# Reshaping a minibinder's interface with an Actinomycetes immunity protein

The target is immunity protein 50 of a polymorphic toxin system, from Actinomycetes: MTELEKATWTAADFEVMGWHDCRVHAVSIGVREDGFPWQRVLLDLDYIVRWVDPAFARRHFTFWIAPATLVFDEAWDVSGGLEPMNDLLEIADLHRLDPPDDRPDPLWHIEGHNFDLRLRAPGFTQYVRTPPVHSKSQYLTHPERGGLSFTERSYD

The starting binder is a helical miniprotein of 85 residues: SNLEKLSDEELEKFILRFLYASGVDLDELVENLSLEDAADWVVDFIEERRGKKFPEKLRERIRRVALKALEKHKKRFEKRRREEQ

Co-folded model of the target and the binder:
Amino acid sequence: MTELEKATWTAADFEVMGWHDCRVHAVSIGVREDGFPWQRVLLDLDYIVRWVDPAFARRHFTFWIAPATLVFDEAWDVSGGLEPMNDLLEIADLHRLDPPDDRPDPLWHIEGHNFDLRLRAPGFTQYVRTPPVHSKSQYLTHPERGGLSFTERSYD
Amino acid sequence: SNLEKLSDEELEKFILRFLYASGVDLDELVENLSLEDAADWVVDFIEERRGKKFPEKLRERIRRVALKALEKHKKRFEKRRREEQ
């Protein structure tokens, strides 16, 4: 059983996190009521905590995986698009690019295999909603994850 | 969050984020106004977009931090213009 040292992660943890091949079940882009010119961007995803190398007779990775809410609370310059698709959104990588000149925030590029999402924000918070489970699949079914959720609460 | 609790560095980032996210052209701003007038404009702009005025003490602090940020931007702008000659 894999347990995390902590279940709430921020941009300060970026260098030890990885989103490769994480499946995204829902995306929310919302306006703010406070009149600020930025938005809230949330992703409900299956976060792969650890890739488990094939052992013995197995030829494929298995995964320690948990449902997570990824939040960019002060997102601006939000852009992107969807490719024609018949499957869940899947992240290839998440990149942090330094801002040019005196712009205050990095560019967060969520590079998808079948979508693209770019935004600027001071950082993010990721809430791992349940303890990770070991799975042969890279994503969780609705029964396994309890459906869709944008809850900003970690299991610990 | 509570702007009063931000450091001056954090407040400067908030101000710049507000301006850039709103599409304000800072080059144009510092070119067309004195720094004092530009700082006044920035505070008024933020209050207008929020639909809410800052308490006077916070307003003065925002203005002061905005002035410093605009001064730095103007120096960058002027250096860039000289290099383009």
């Amino acid at each position: 059983m894999t347990e995390l040292e902590k279940a709430t992660w921020t941009a300060a943890d970026f260098e030890v996190m990885g989103w490769h091949d994480c499946r995204v079940h829902a995306v929310s882009i919302g306006v703010r009521e406070d009149g600020f010119p930025w938005q809230r961007v949330l992703l409900d995803l299956d976060y792969i905590v650890r890739w488990v190398d094939p052992a013995f007779a197995r030829r494929h990775f298995t995964f320690w995986i948990a449902p997570a809410t990824l939040v960019f609370d002060e997102a601006w310059d939000v852009s992107g698009g969807l490719e024609p698709m018949n499957d869940l959104l899947e992240i290839a990588d998440l990149h942090r690019l330094d801002p040019p000149d005196d712009r205050p925030d990095p560019l967060w590029h969520i590079e998808g295999h079948n979508f693209d999402l770019r935004l600027r924000a001071p950082g993010f918070t990721q809430y791992v909603r349940t303890p990770p489970v070991h799975s042969k699949s890279q994503y969780l079914t609705h029964p396994e994850r309890g459906g869709l959720s944008f809850t900003e609460r970690s299991y610990d | 969050s509570n702007l009063e609790k931000l450091s001056d560095e954090e407040l400067e980032k908030f101000i710049l984020r507000f301006l850039y996210a709103s599409g304000v052209d800072l080059d144009e701003l510092v070119e067309n106004l004195s720094l004092e007038d530009a700082a006044d404009w920035v505070v008024d702009f933020i209050e207008e977009r929020r639909g809410k005025k800052f308490p006077e003490k916070l307003r003065e602090r925002i203005r002061r931090v905005a002035l410093k940020a605009l001064e730095k931007h103007k120096k960058r702008f002027e250096k860039r213009r000289r290099e383009e000659q």

The site lies in the target's loops. Phe36, Pro37, Trp38 and Trp76 offer nonpolar rings, while Glu74 and the stretch from Asp101 to Asp105 supply acidic groups. The binder meets them mainly through helix 1, with help from helices 3 and 4.

All structures and binding changes here come from computation, and none is confirmed by measurement. Each design is built on, and compared with, the best one so far, called the baseline.

## 1. Positions 17 and 50

Tyrosine in place of both Arg17 and Arg50 probably leaves the binder holding the target far less tightly, according to the prediction. In the baseline, Arg17 on helix 1 lies against target Trp38, Trp76 and Pro122 and forms salt bridges with Glu74 and Asp105. Arg50 on helix 3 touches target Phe36. The variant cannot be placed reliably, but neutral tyrosine could not keep those salt bridges.

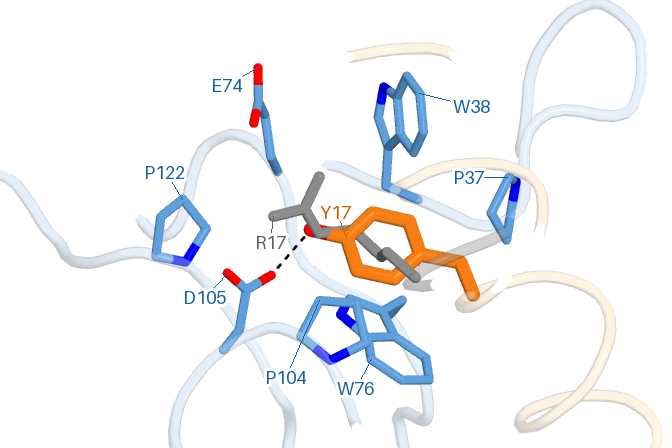
Tyrosine (orange) in place of Arg17 (gray), with target residues including Trp38, Glu74 and Asp105 in blue. The close-ups each come from a single predicted structure, whose polar contacts are dashed; a bond that most other predictions lack is treated as absent in the text.

## 2. Positions 22 and 76

It seems that alanine in place of Ser22, with isoleucine in place of Arg76, is favorable to predicted binding. Both original residues only graze the target. Now Ala22 on helix 1 rests on target Pro37, and Ile76 on helix 4 fits against target Asp101 and Asp102. Closer packing may explain the gain, though neither replacement is tested alone. This design becomes the baseline.

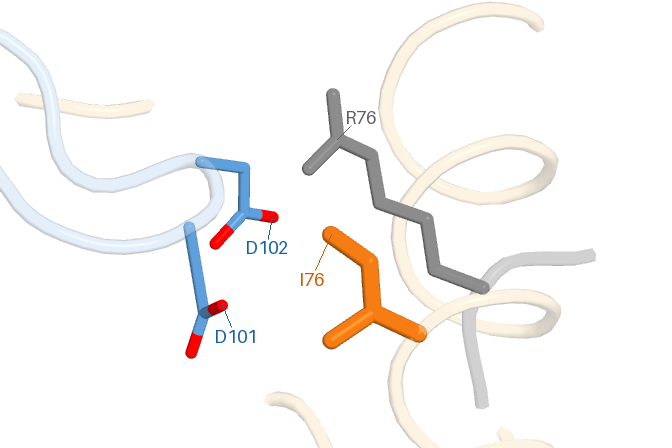
Isoleucine in place of Arg76, beside target Asp101 and Asp102.

## 3. Positions 17 and 22

The design with alanine in place of Arg17 and methionine in place of Ala22 is expected to bind much more weakly than the baseline. Ala17 reaches only target Trp76, and Met22 loses the contact with target Pro37. Binder Lys13 picks up a salt bridge to target Asp105, apparently too little to make up for these losses.

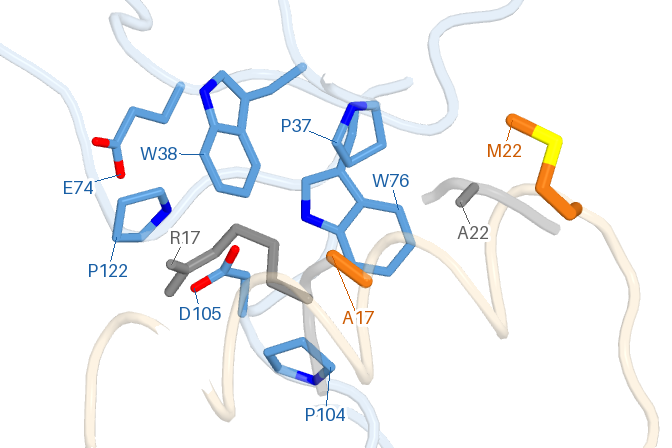
Alanine in place of Arg17 and methionine in place of Ala22, near target Pro37, Glu74, Trp76 and Asp105.

## 4. Positions 20 and 21

Arginine in place of Tyr20 and proline in place of Ala21 probably leave the modelled binder far less tightly bound. In the baseline, Tyr20 contacts target Trp76, Arg103 and Pro104 and hydrogen-bonds to Asp102, while Ala21 nestles against target Pro37 and Trp76. No dependable arrangement emerges for the variant. Proline may distort helix 1, compounding the loss of the ring.

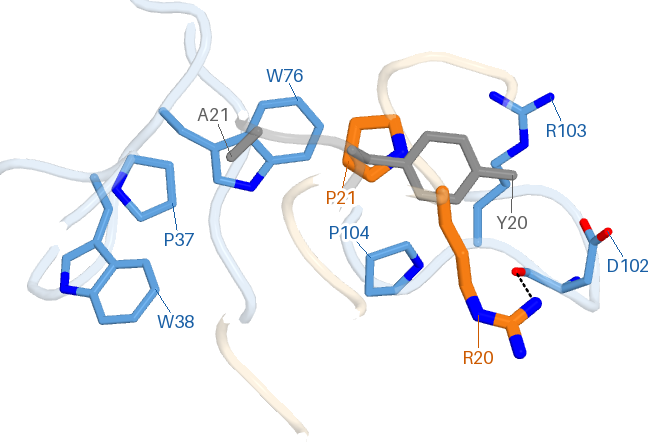
Arginine in place of Tyr20 and proline in place of Ala21, near target Pro37, Trp76 and Asp102.

## 5. Positions 16 and 21

Serine in place of both Leu16 and Ala21 seems highly unfavorable to computed binding. Ser16 still touches target Pro104, and Ser21 still meets target Pro37 and Trp76, but hydroxyls plausibly suit these nonpolar rings poorly. Nearby, binder Tyr20 rearranges its hydrogen bonds, and binder His73 loses its bond to target Asp102.

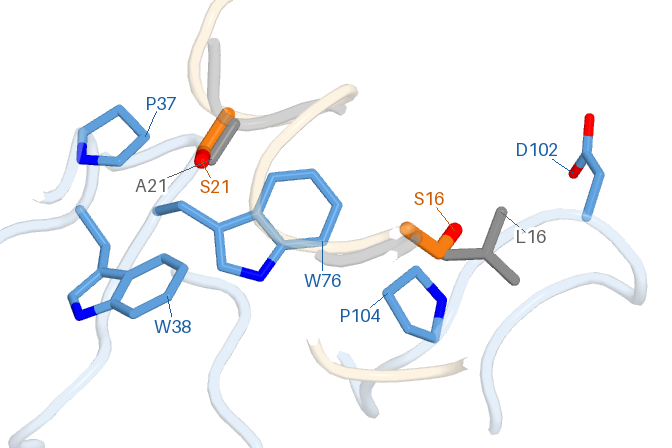
Serine in place of Leu16 and Ala21, near target Pro37, Trp76 and Pro104.

## 6. Positions 21 and 80

With leucine in place of Ala21 and threonine in place of Arg80, the design is predicted to show much weaker binding than the baseline. Its position on the target is uncertain. Arg80 on helix 4 only brushes target Asp101 beforehand, so suspicion falls on leucine, which may crowd target Pro37 and Trp76.

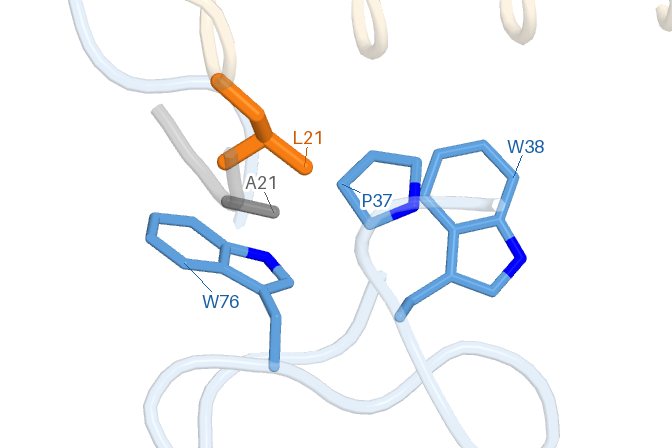
Leucine in place of Ala21, beside target Pro37, Trp38 and Trp76.

## 7. Positions 14 and 21

Leucine in place of both Phe14 and Ala21 probably loosens the predicted grip greatly. Leu14 keeps target Phe36 and Trp38 as neighbors, and Leu21 keeps target Pro37 and Trp76. However, binder Phe18 parts from target Trp38, and binder Arg17 from target Pro122. Extra bulk at 21, or the missing ring at 14, may unsettle the helix.

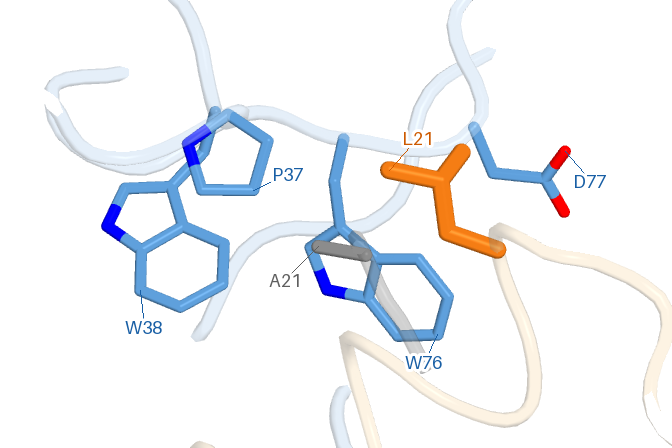
Leucine in place of Ala21, with target Pro37, Trp38, Trp76 and Asp77.

## 8. Positions 16 and 20

It seems that valine in place of Leu16 and histidine in place of Tyr20 are very unfavorable to modelled binding. Val16 still meets target Pro104. The shorter His20 bonds to the backbone of target Asp102 but no longer packs against that residue. Binder His73 loses its hydrogen bond there, and binder Asp27 brings a like charge close. Together these changes may outweigh a new salt bridge from binder Arg80 to the same aspartate.

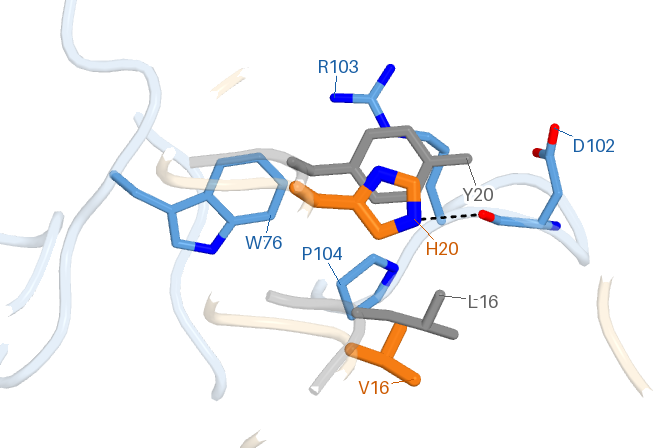
Histidine in place of Tyr20 and valine in place of Leu16, near target Trp76, Asp102 and Pro104.

## 9. Positions 79 and 80

The design with glutamate in place of Lys79 and lysine in place of Arg80 is expected to bind about as well as the baseline. Position 79 makes no lasting target contact either way. Lys80 gains a salt bridge to target Asp101 while binder Ile76 loses its contact there, perhaps an even trade. Neither replacement is kept.

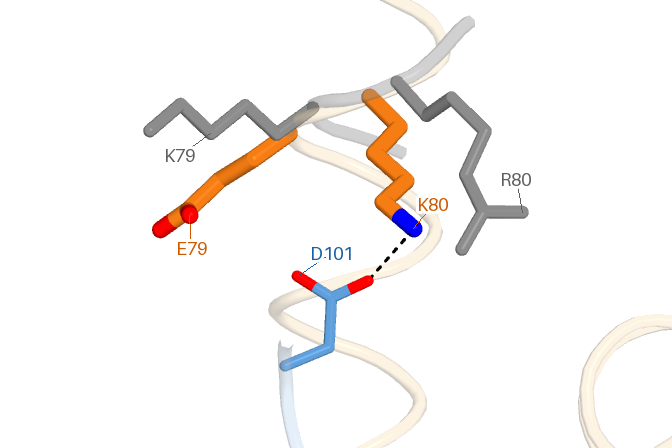
Lysine in place of Arg80 and glutamate in place of Lys79, with target Asp101.

## 10. Positions 16 and 17

Tyrosine in place of Leu16 and alanine in place of Arg17 probably leave the computed complex far looser. The new contacts cannot be read with confidence. As in design 3, alanine cannot pair with target Glu74 and Asp105. Whether tyrosine also fits badly on target Pro104 remains open.

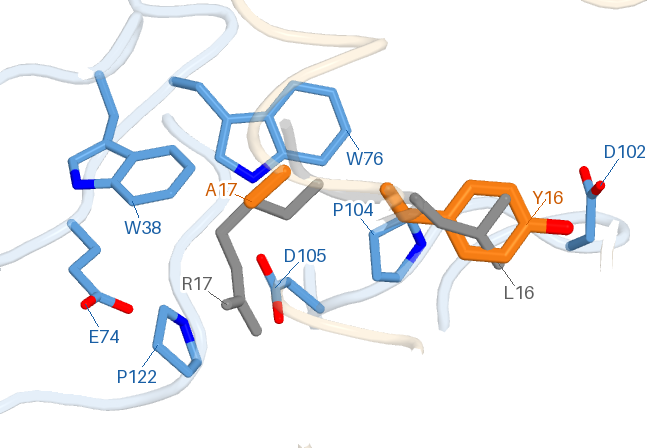
Alanine in place of Arg17 and tyrosine in place of Leu16, overlaid on the earlier design's pose near target Glu74, Pro104 and Asp105.

## 11. Positions 20 and 73

Asparagine in place of Tyr20, with lysine in place of His73, appears strongly unfavorable to predicted binding. Of tyrosine's target partners, the small Asn20 retains only Trp76. Lys73 on helix 4 exchanges a hydrogen bond for a salt bridge with target Asp102, while binder Ile76 loses touch with that residue. The added charge seems unable to repay the lost packing.

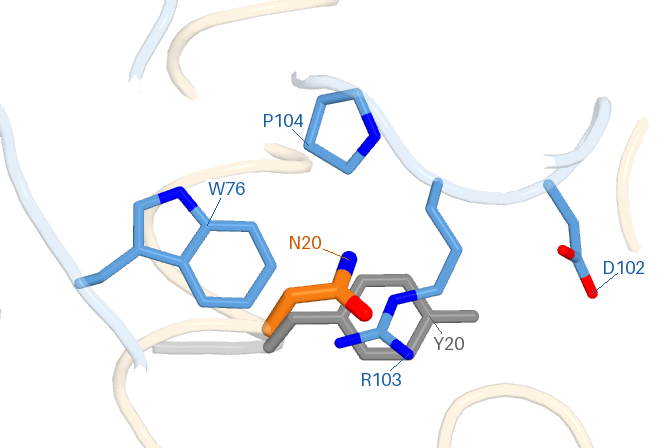
Asparagine in place of Tyr20, with target Trp76, Asp102, Arg103 and Pro104.

## 12. Positions 18 and 76

The design with tyrosine in place of Phe18 and proline in place of Ile76 is predicted to bind more weakly than the baseline. Tyr18 preserves the ring contacts with target Phe36, Pro37 and Trp38. Pro76 gives up target Asp101 and Asp102 and may disturb helix 4, although a cost from tyrosine's hydroxyl cannot be excluded.

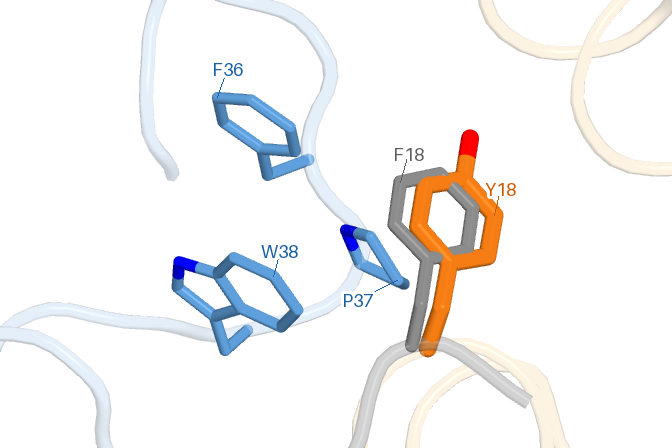
Tyrosine in place of Phe18, beside target Phe36, Pro37 and Trp38.

## 13. Positions 20 and 49

Glutamine in place of Tyr20 and glycine in place of Arg49 probably leave the modelled binder attached much less tightly. Gln20 reaches target Trp76, Arg103 and Pro104 but misses Asp102, again suggesting that tyrosine's reach matters. Gly49, like the arginine before it, hardly meets the target, but it may make helix 3 less stable. Binder Phe14 and Arg50 both lose target Phe36.

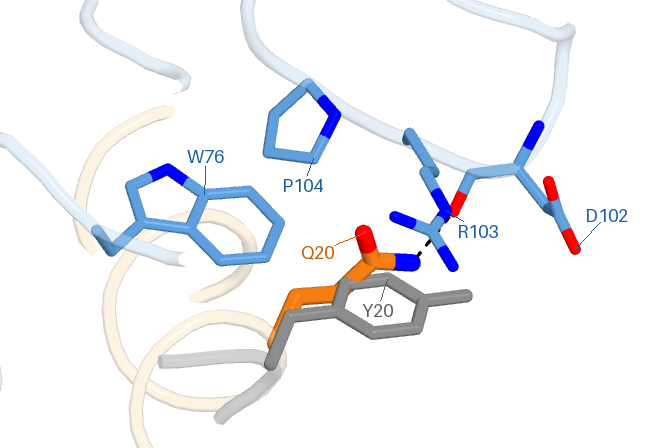
Glutamine in place of Tyr20, with target Trp76, Asp102, Arg103 and Pro104.

## 14. Positions 1 and 49

It seems that histidine in place of Ser1 and phenylalanine in place of Arg49 are favorable to computed binding. Where serine has no stable contact, His1 lies against target Phe36 and hydrogen-bonds to Glu74. Phe49 covers target Gly35, Phe36 and Pro37, although binder Arg50 loses its Phe36 contact. Rings plausibly suit this nonpolar loop, and either replacement could supply the gain. Both enter the baseline.

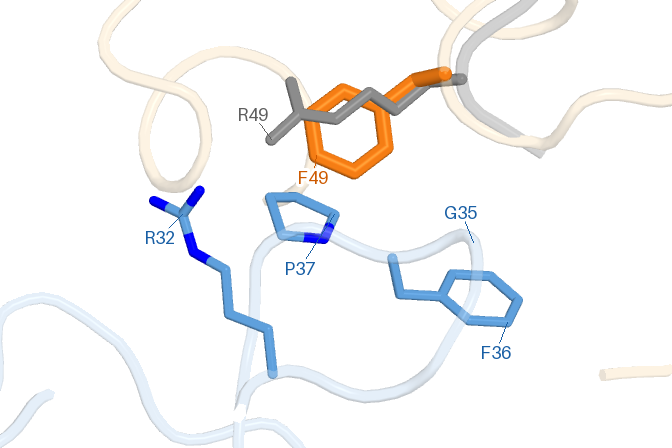
Phenylalanine in place of Arg49, with target Arg32, Gly35, Phe36 and Pro37.

## 15. Positions 18 and 21

With valine in place of Phe18 and leucine in place of Ala21, the design is expected to show far weaker binding than the new baseline. Val18 loses target Phe36, Pro37 and Trp38. Leu21 gives up target Pro37 and a backbone hydrogen bond to Arg32, and lies against target Trp38, Trp76 and Asp77. The whole binder shifts, perhaps because a gap and a bulge arise on neighboring helical turns.

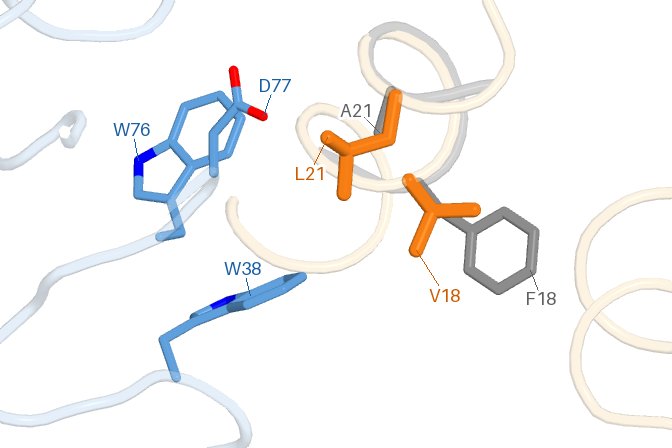
Leucine in place of Ala21 and valine in place of Phe18, with the old binder overlaid on the new pose near target Trp38, Trp76 and Asp77.

## The resulting binder

Design 14 is the best overall and is predicted to bind better than the start, with a confidently modelled interface. It carries Ala22 and Ile76 from design 2, plus His1 and Phe49.

Its sequence is: HNLEKLSDEELEKFILRFLYAAGVDLDELVENLSLEDAADWVVDFIEEFRGKKFPEKLRERIRRVALKALEKHKKIFEKRRREEQ

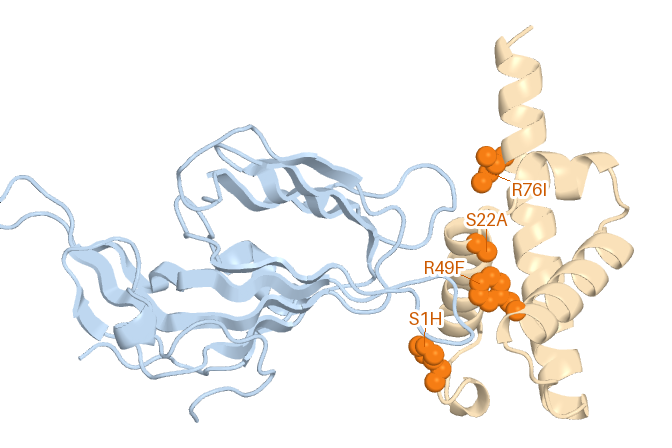
The final complex, with the target pale blue, the binder pale orange and side chains that differ from the start as orange spheres.

## What this target wants

The predictions favor preserving the center of the binder's helix 1. Arg17 offers length for the target's tryptophans and charge for its Glu74 and Asp105. Tyr20 combines a ring with a hydroxyl that reaches target Asp102. Position 21 appears to need a small nonpolar residue, flanked by aromatic Phe14 and Phe18 on the target's Phe36 loop and by Leu16 on target Pro104.

The predicted gains come from the rim, where little-used binder positions acquire packing: rings at 1 and 49, alanine at 22 and isoleucine at 76. Because replacements come in pairs, each individual preference is an inference.

The predictions argue against removing Arg17 or Tyr20, adding bulk or polarity at 21, putting proline or glycine in the contacting helices, and relying on a new salt bridge to make up for lost packing.